# A nanobody against a Branchiibius polyketide cyclase

The target was a polyketide cyclase from Branchiibius: MRRQVAVRGDAPLEVAWHRYVDLDAWPDWSPQIRGVLCDQRTLAPGLRGTVQGLLGVGVPFEVLSVDTAARQWVWRASLLGSAVEMTHLLRTDGDQTVATLIAEGPAIVVLPYLPLATVALGRLTRA

The starting nanobody, numbered sequentially along its chain, was: DVQLVESGGGLVQPGGSLRLSCAASESISNIIMLAWYRQGPGEQRELVAVIFKGGSTYYADSVKGRFTISRDNAKNMVYLLMSNLRPEDTAVYYCNRGLWGPWGQGTQVTVSS

Structure prediction before any mutation:
């Protein structure tokens, strides 16, 4: 299953981009994330770690690509052998920034993720 | 969690200058971005300036050319140098990591006409 959501907000594109890049910031704009267990704190290709979610759920992840010029990055998260690949894009549209998420994986993972991601992207793009 | 404490606000005349300080409880050398926000009377909080780890900056159009953000990683300090102040710059100023919160107490800047 492949689904896409897009959210717009008033944050400058470079500000929104660095909210993705700073793993220490993830709990601040994504309220369902309690923390990120990772050896490095800056987004990079091949980076591996665990997202600490609500209710003590740990979600292993790997960053597959980061393209700073295109403002695009891709990562994979796994829950009990079920994987979802997530592509994040940022672009400007007038004075606003548009954050797009493309999620691909099993429906039981993708469908519950979309409402949570939509809320998180709203906070990511808020100035 | 890094705590950020704002200071240096006060009463100034239009056209005056003021330097705000933001003291961090931990090292800021690995913090990717640091920002100043402000909230005027009856207004929504707005982004004023950002400084990134690599030294690049962003300024809101309303303050561009008048305000300068800087960081001193050795002292764990962020500064906002405000010049040519106007009554519309009257606000509580907040320092954070370029996020919508959490907010400290802020520091009041009042530009009296």
């Amino acid at each position: 299953m492949r689904r896409q959501v897009a959210v717009r907000g008033d944050a400058p594109l470079e500000v929104a981009w660095h909210r993705y890049v700073d793993l220490d910031a993830w709990p601040d704009w994504s309220p369902q994330i309690r923390g990120v267990l990772c050896d490095q704190r800056t987004l990079a290709p091949g980076l591996r770690g665990t997202v600490q979610g609500l209710l003590g759920v740990g979600v292993p992840f790997e960053v597959l690509s980061v393209d700073t010029a295109a403002r695009q990055w891709v990562w994979r998260a796994s829950l009990l052998g079920s994987a979802v690949e997530m592509t994040h894009l940022l672009r400007t549209d007038g004075d606003q920034t548009v954050a797009t998420l493309i999620a691909e994986g099993p429906a039981i993972v993708v469908l519950p993720y979309l409402p949570l991601a939509t809320v998180a992207l709203g906070r990511l793009t808020r100035a | 969690d890094v705590q950020l404490v704002e200071s240096g606000g006060g009463l100034v005349q239009p056209g005056g200058s003021l330097r705000l300080s933001c003291a961090a409880s931990e090292s800021i050398s690995n913090i990717i971005m640091l920002a100043w926000y402000r909230q005027g009377p009856g207004e929504q909080r707005e982004l004023v300036a950002v400084i990134f780890k690599g030294g690049s900056t962003y300024y809101a159009d309303s303050v561009k050319g008048r305000f300068t953000i800087s960081r001193d990683n050795a002292k764990n300090m962020v500064y906002l140098l405000m010049s040519n102040l106007r009554p519309e710059d009257t606000a509580v100023y907040y320092c954070n990591r370029g996020l919508w919160g959490p907010w400290g107490q802020g520091t009041q800047v009042t530009v009296s006409s």

All structures and binding outcomes described here were computed rather than measured.

## The CDR2 and CDR3 loops

The first step changed binder Lys53 to Arg in CDR2 and Trp100 to Arg in CDR3. The lysine had no stable partner, while the tryptophan lay against target Arg126 and Ala127. Predicted affinity was much higher, and this design became the current lead. In a shifted pose, Arg53 formed salt bridges with target Asp22 and Asp24, and Arg100 with target Asp28. Matching this acidic patch probably helped, though the step did not separate the two mutations.

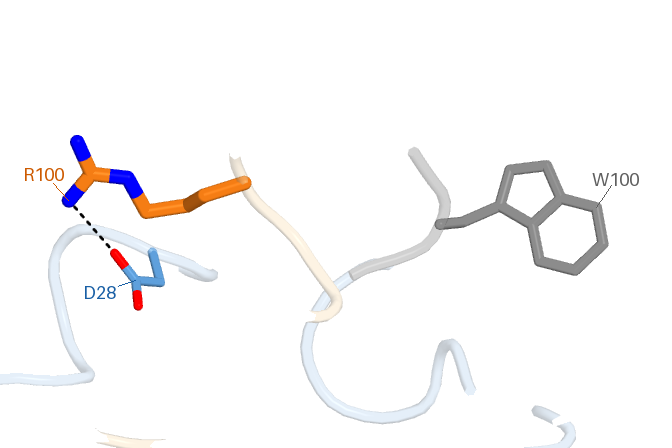
Binder Trp100 to Arg beside target Asp28, with the old side chain gray, the new one orange and the target blue. Throughout, dashed lines are the polar contacts of just the one model drawn; a bond that most other predictions lack is treated as absent in the text.

Next, binder Leu99 to Pro was paired with Arg100 to Gln. Leu99 had touched target Arg19, Asp28, Trp29, Arg123 and Arg126, its backbone hydrogen-bonding to Arg123, while Arg100 had paired with Asp28. The calculation strongly disfavored the pair. Pro99 reached only target Arg126 and Ala127, and Gln100 grazed Arg126. Losing both a charge and a backbone hydrogen bond was the likely cost.

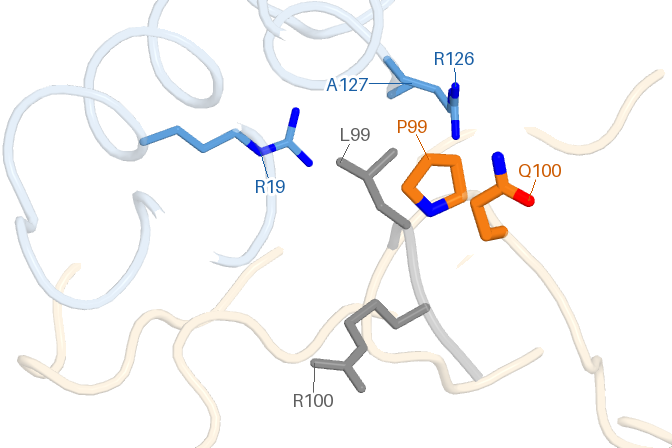
Leu99 to Pro and Arg100 to Gln, with target Arg19, Arg126 and Ala127.

Binder Leu34 to Val, at a CDR1 position without lasting target contact, came with Leu99 to Ala, which shortened the side chain lying against target Trp29 and its neighbors. Predicted affinity was essentially unchanged, and the lead was kept. Ala99 touched only target Arg19, but the pose shifted, bringing binder Ile32 and Met33 against target His18. This repacking may have offset the lost contacts.

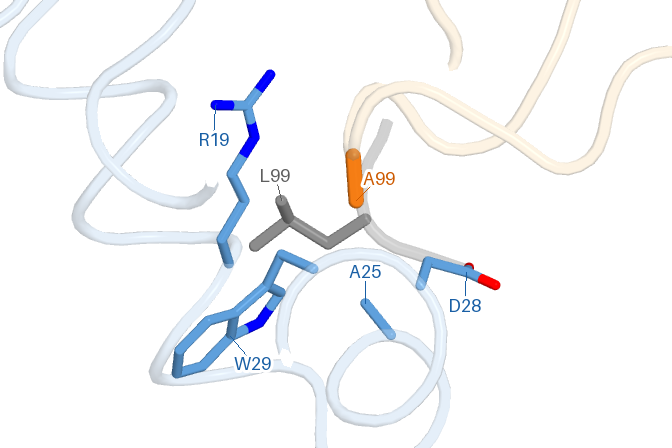
Leu99 to Ala, with target Arg19, Ala25, Asp28 and Trp29.

In CDR2, Arg53 to Lys was combined with Gly54 to Asp. The arginine had bridged target Asp22 and Asp24, and the glycine had no regular partner. The step was predicted to weaken binding greatly. Neither new residue engaged the target consistently. Lysine may span two carboxylates less well than arginine, and the acidic patch may have repelled Asp54.

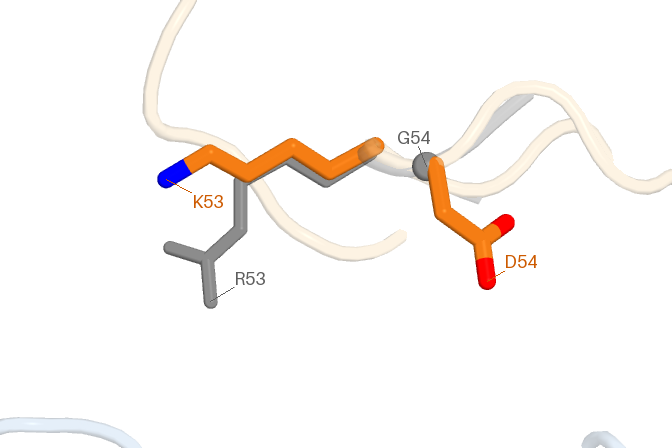
Arg53 to Lys and Gly54 to Asp, with no target residue near enough to draw.

## CDR1 and the target's helical surface

Binder Met33 to Gly and Ser56 to Pro replaced, respectively, a residue resting on target Val15 and one hydrogen-bonded to target His18. By the model, the variant was far less likely to bind. It could not be placed reliably on the target, so contacts offered no explanation, although both mutations removed interacting groups and could have altered loop shape.

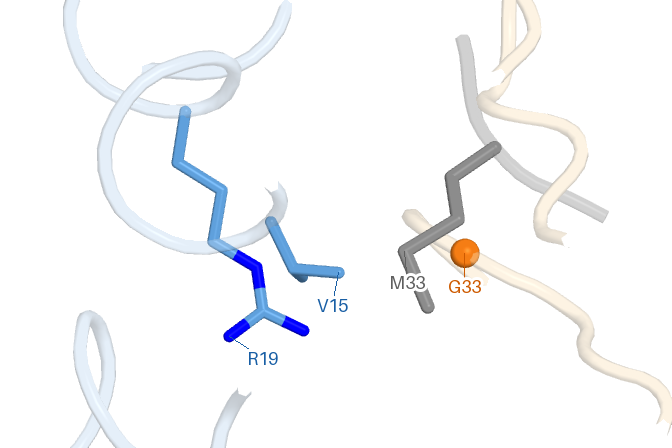
Met33 to Gly, with target Val15 and Arg19.

Binder Ile32, which lay against target Asp24 and Ala25, was changed to Asn. Predicted affinity was lower. Asn32 kept those contacts and added hydrogen bonds to the Asp24 backbone and to target Asp28, but binder Arg100 lost its close packing against Asp28. The new bonds perhaps failed to repay the cost of removing water from the amide.

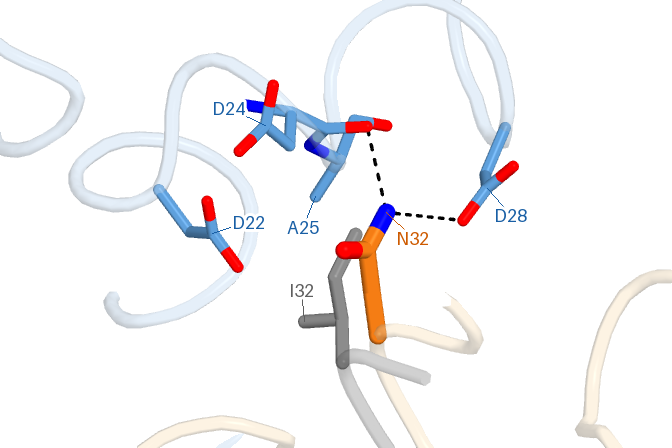
Ile32 to Asn, with target Asp22, Asp24, Ala25 and Asp28.

## Around target Trp29 and His18

Binder Leu99 to Gln put a polar group where leucine had met target Trp29, Asp28 and the surrounding arginines. The calculation disfavored it. Gln99 touched only target Arg126 and Ala127, without the backbone bond to Arg123. An amide probably suited the aromatic ring and the arginines' hydrocarbon stems less well.

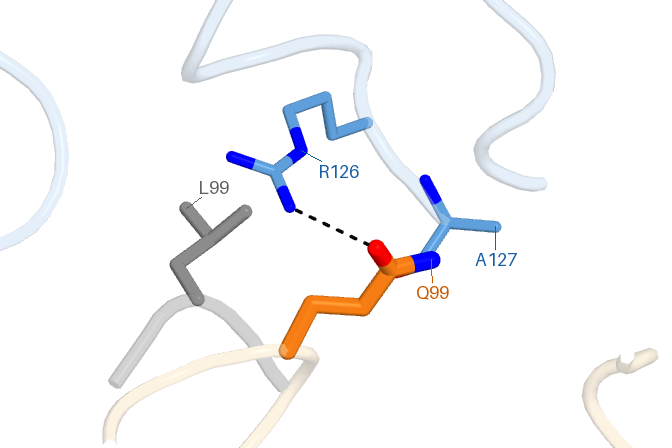
Leu99 to Gln, with target Arg126 and Ala127.

Binder Leu99 to Ile and Arg100 to Trp altered both the residue against target Trp29 and the one paired with target Asp28. Predicted affinity fell sharply. Ile99 retained only target Arg126, while Trp100 lay against Asp28 and Arg123 with no salt bridge. The missing charge and isoleucine's different branching may both have contributed.

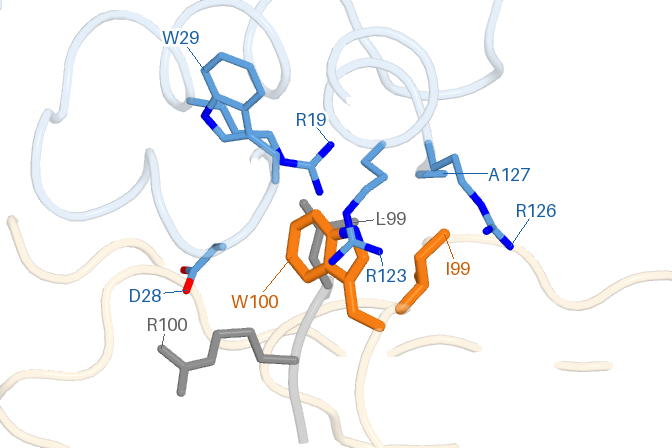
Leu99 to Ile and Arg100 to Trp, with target residues including Asp28, Arg123 and Arg126.

Binder Phe52 to Leu was then tried with Leu99 to Ala. Phe52, in CDR2, had covered target Val15 and His18, and Leu99 had occupied the site by target Trp29. This combination was heavily disfavored by the calculation, which found no dependable binding arrangement. Since Ala99 had been tolerated alongside Val34, suspicion fell on the lost aromatic ring, though that mutation was not isolated.

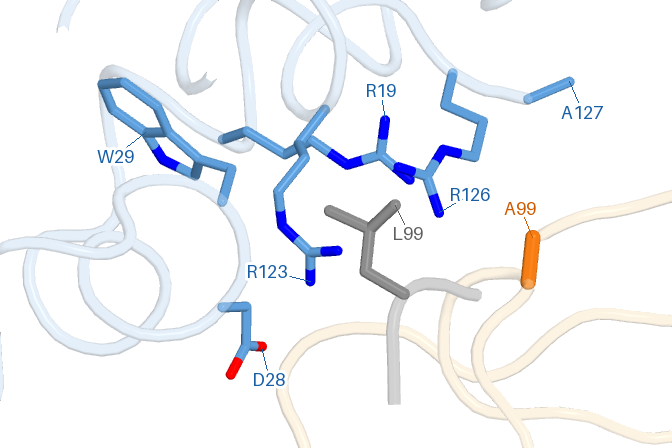
Leu99 to Ala, with target residues including Arg19, Trp29 and Arg123.

Binder Arg100, the salt-bridge partner of target Asp28, was changed to Tyr alone. Binding was predicted to weaken greatly. The tyrosine merely brushed target Arg126. Like the glutamine and tryptophan variants, this suggested that position 100 needed positive charge more than bulk.

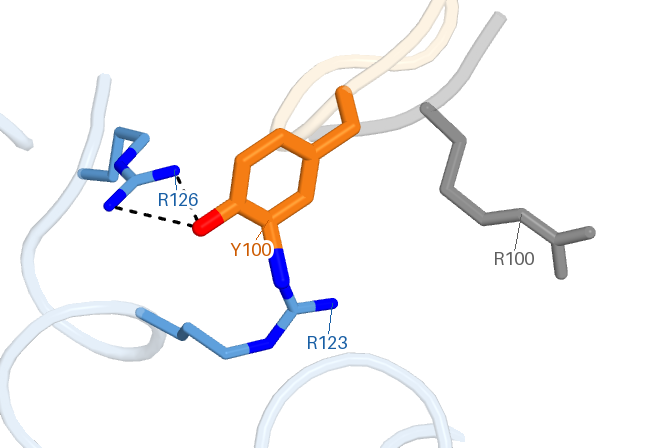
Arg100 to Tyr, with target Arg123 and Arg126.

Binder Leu99 to Glu placed an acid where leucine had contacted target Arg19, Arg123 and Arg126, along with Asp28 and Trp29. The model judged binding much less likely. Glu99 made only glancing contact with target Arg19, Asp28 and Ala127. Despite the arginines, the site apparently preferred a nonpolar occupant, and Asp28 may have repelled the carboxylate.

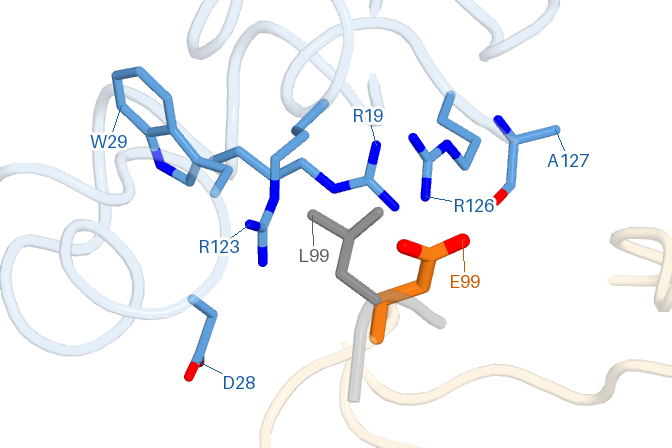
Leu99 to Glu, with target residues including Arg19, Asp28 and Ala127.

## The patch at target Val15

Binder Phe52 to His changed the ring that covered target Val15 and His18. Predicted affinity was far lower. No trustworthy pose emerged to show why, but together with the leucine variant, the result suggested a need for a large, nonpolar aromatic face.

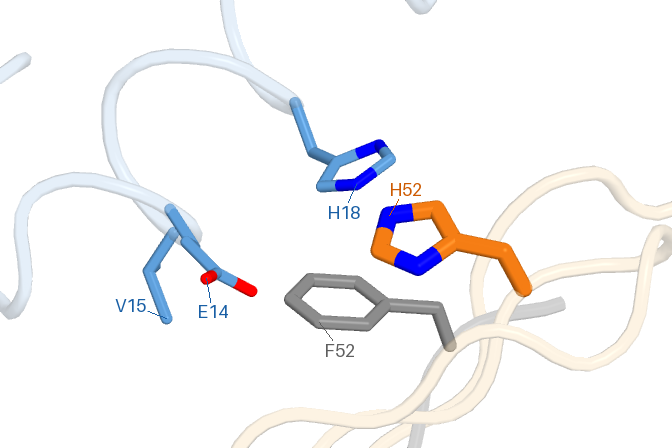
Phe52 to His, with target Glu14, Val15 and His18.

Binder Met33, in contact with target Val15, was changed to Asp. The mutation was predicted to weaken binding substantially. Asp33 gained a salt bridge to target Arg19 but left Val15, and the ion pair was probably a poor substitute for hydrophobic contact.

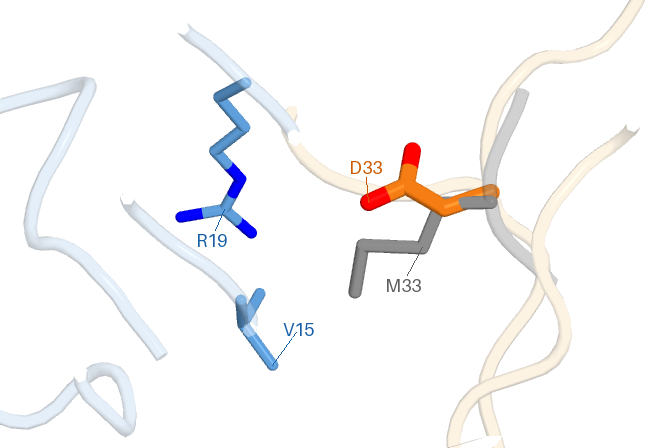
Met33 to Asp, with target Val15 and Arg19.

Binder Met33 to Gln and Phe52 to His together replaced two side chains that rested on target Val15. The calculation strongly disfavored this variant and gave it no reliable placement. Added polarity over a nonpolar patch was a plausible cause, but His52 alone had already been very costly, leaving the effect of Gln33 unknown.

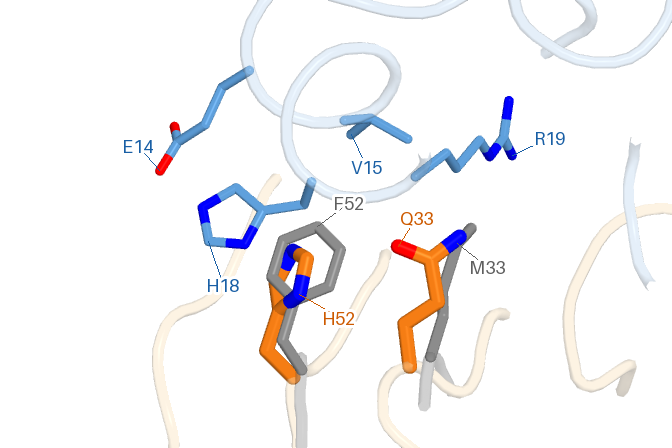
Met33 to Gln and Phe52 to His, with target Glu14, Val15, His18 and Arg19.

## CDR1 beside the acidic patch

The current lead still carried only the two arginine mutations when its Ile32, lying against target Asp24 and Ala25, was changed to Pro. Predicted affinity rose greatly, and the variant became the lead. Pro32 kept both contacts and added target Asp22, while binder Arg97 gained a salt bridge to target Asp28. The compact ring may have held CDR1 in a shape that seated the nanobody better.

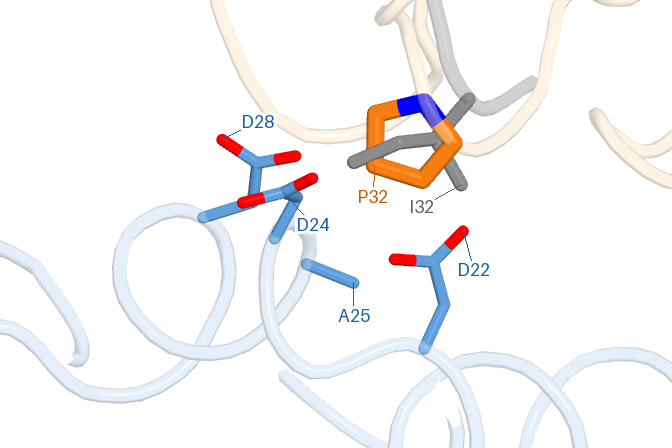
Ile32 to Pro, with target Asp22, Asp24, Ala25 and Asp28.

Binder Pro32 to Ala removed the ring that touched target Asp22, Asp24 and Ala25. By the model, this variant was less likely to bind than the lead. Ala32 reached only Ala25, suggesting that small size alone did not reproduce proline's fit.

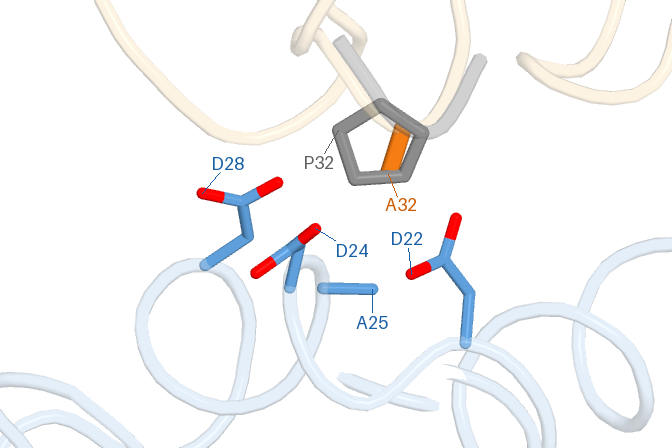
Pro32 to Ala, with target Asp22, Asp24, Ala25 and Asp28.

Binder Pro32 to Val, at the acidic patch, was combined with Leu99 to Ile, beside target Trp29. Predicted affinity was lower. Val32 touched the same residues as proline, whereas Ile99 kept most of leucine's contacts but lost target Arg126 and the backbone bond to Arg123. Either a looser CDR1 or the altered CDR3 fit could have been responsible.

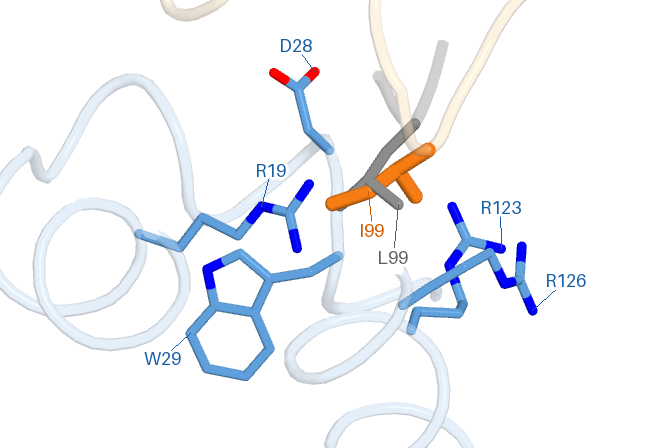
Leu99 to Ile, with target Arg19, Asp28, Trp29, Arg123 and Arg126.

## The interface as a whole

The best design, with predicted affinity far above the start, carried Ile32 to Pro, Lys53 to Arg and Trp100 to Arg: DVQLVESGGGLVQPGGSLRLSCAASESISNIPMLAWYRQGPGEQRELVAVIFRGGSTYYADSVKGRFTISRDNAKNMVYLLMSNLRPEDTAVYYCNRGLRGPWGQGTQVTVSS

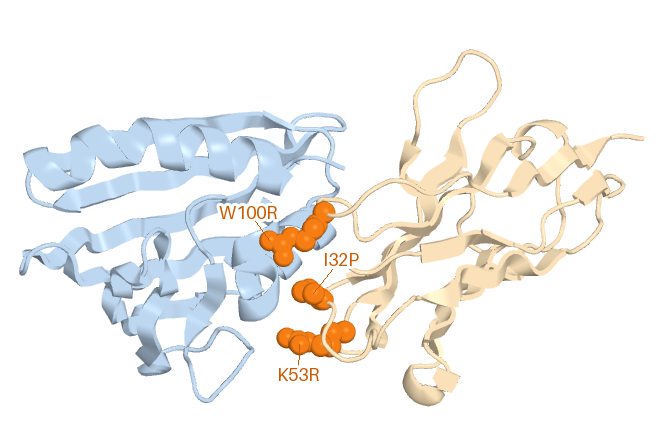
The final complex, with the target pale blue, the binder pale orange and the mutated side chains as orange spheres.

The predictions favored a binder that met the target's acidic patch with arginines: Arg53 at target Asp22 and Asp24, and Arg97 and Arg100 at target Asp28. Of these, only Arg100 was tested alone. Beside them, proline was the preferred residue among those tried at binder position 32.

The calculations also favored nonpolar contacts, with binder Met33 on target Val15, the ring of binder Phe52 across Val15 and His18, and binder Leu99 by target Trp29, although Ala99 was tolerated in one combination. Framework residues Tyr37, Leu47 and Tyr58 added contacts but were never varied.

By the model, the changes to avoid were removing the charge at binder position 100, replacing the phenyl ring at 52, and putting polar or acidic side chains at 32, 33 or 99, even where they offered a new hydrogen bond or salt bridge.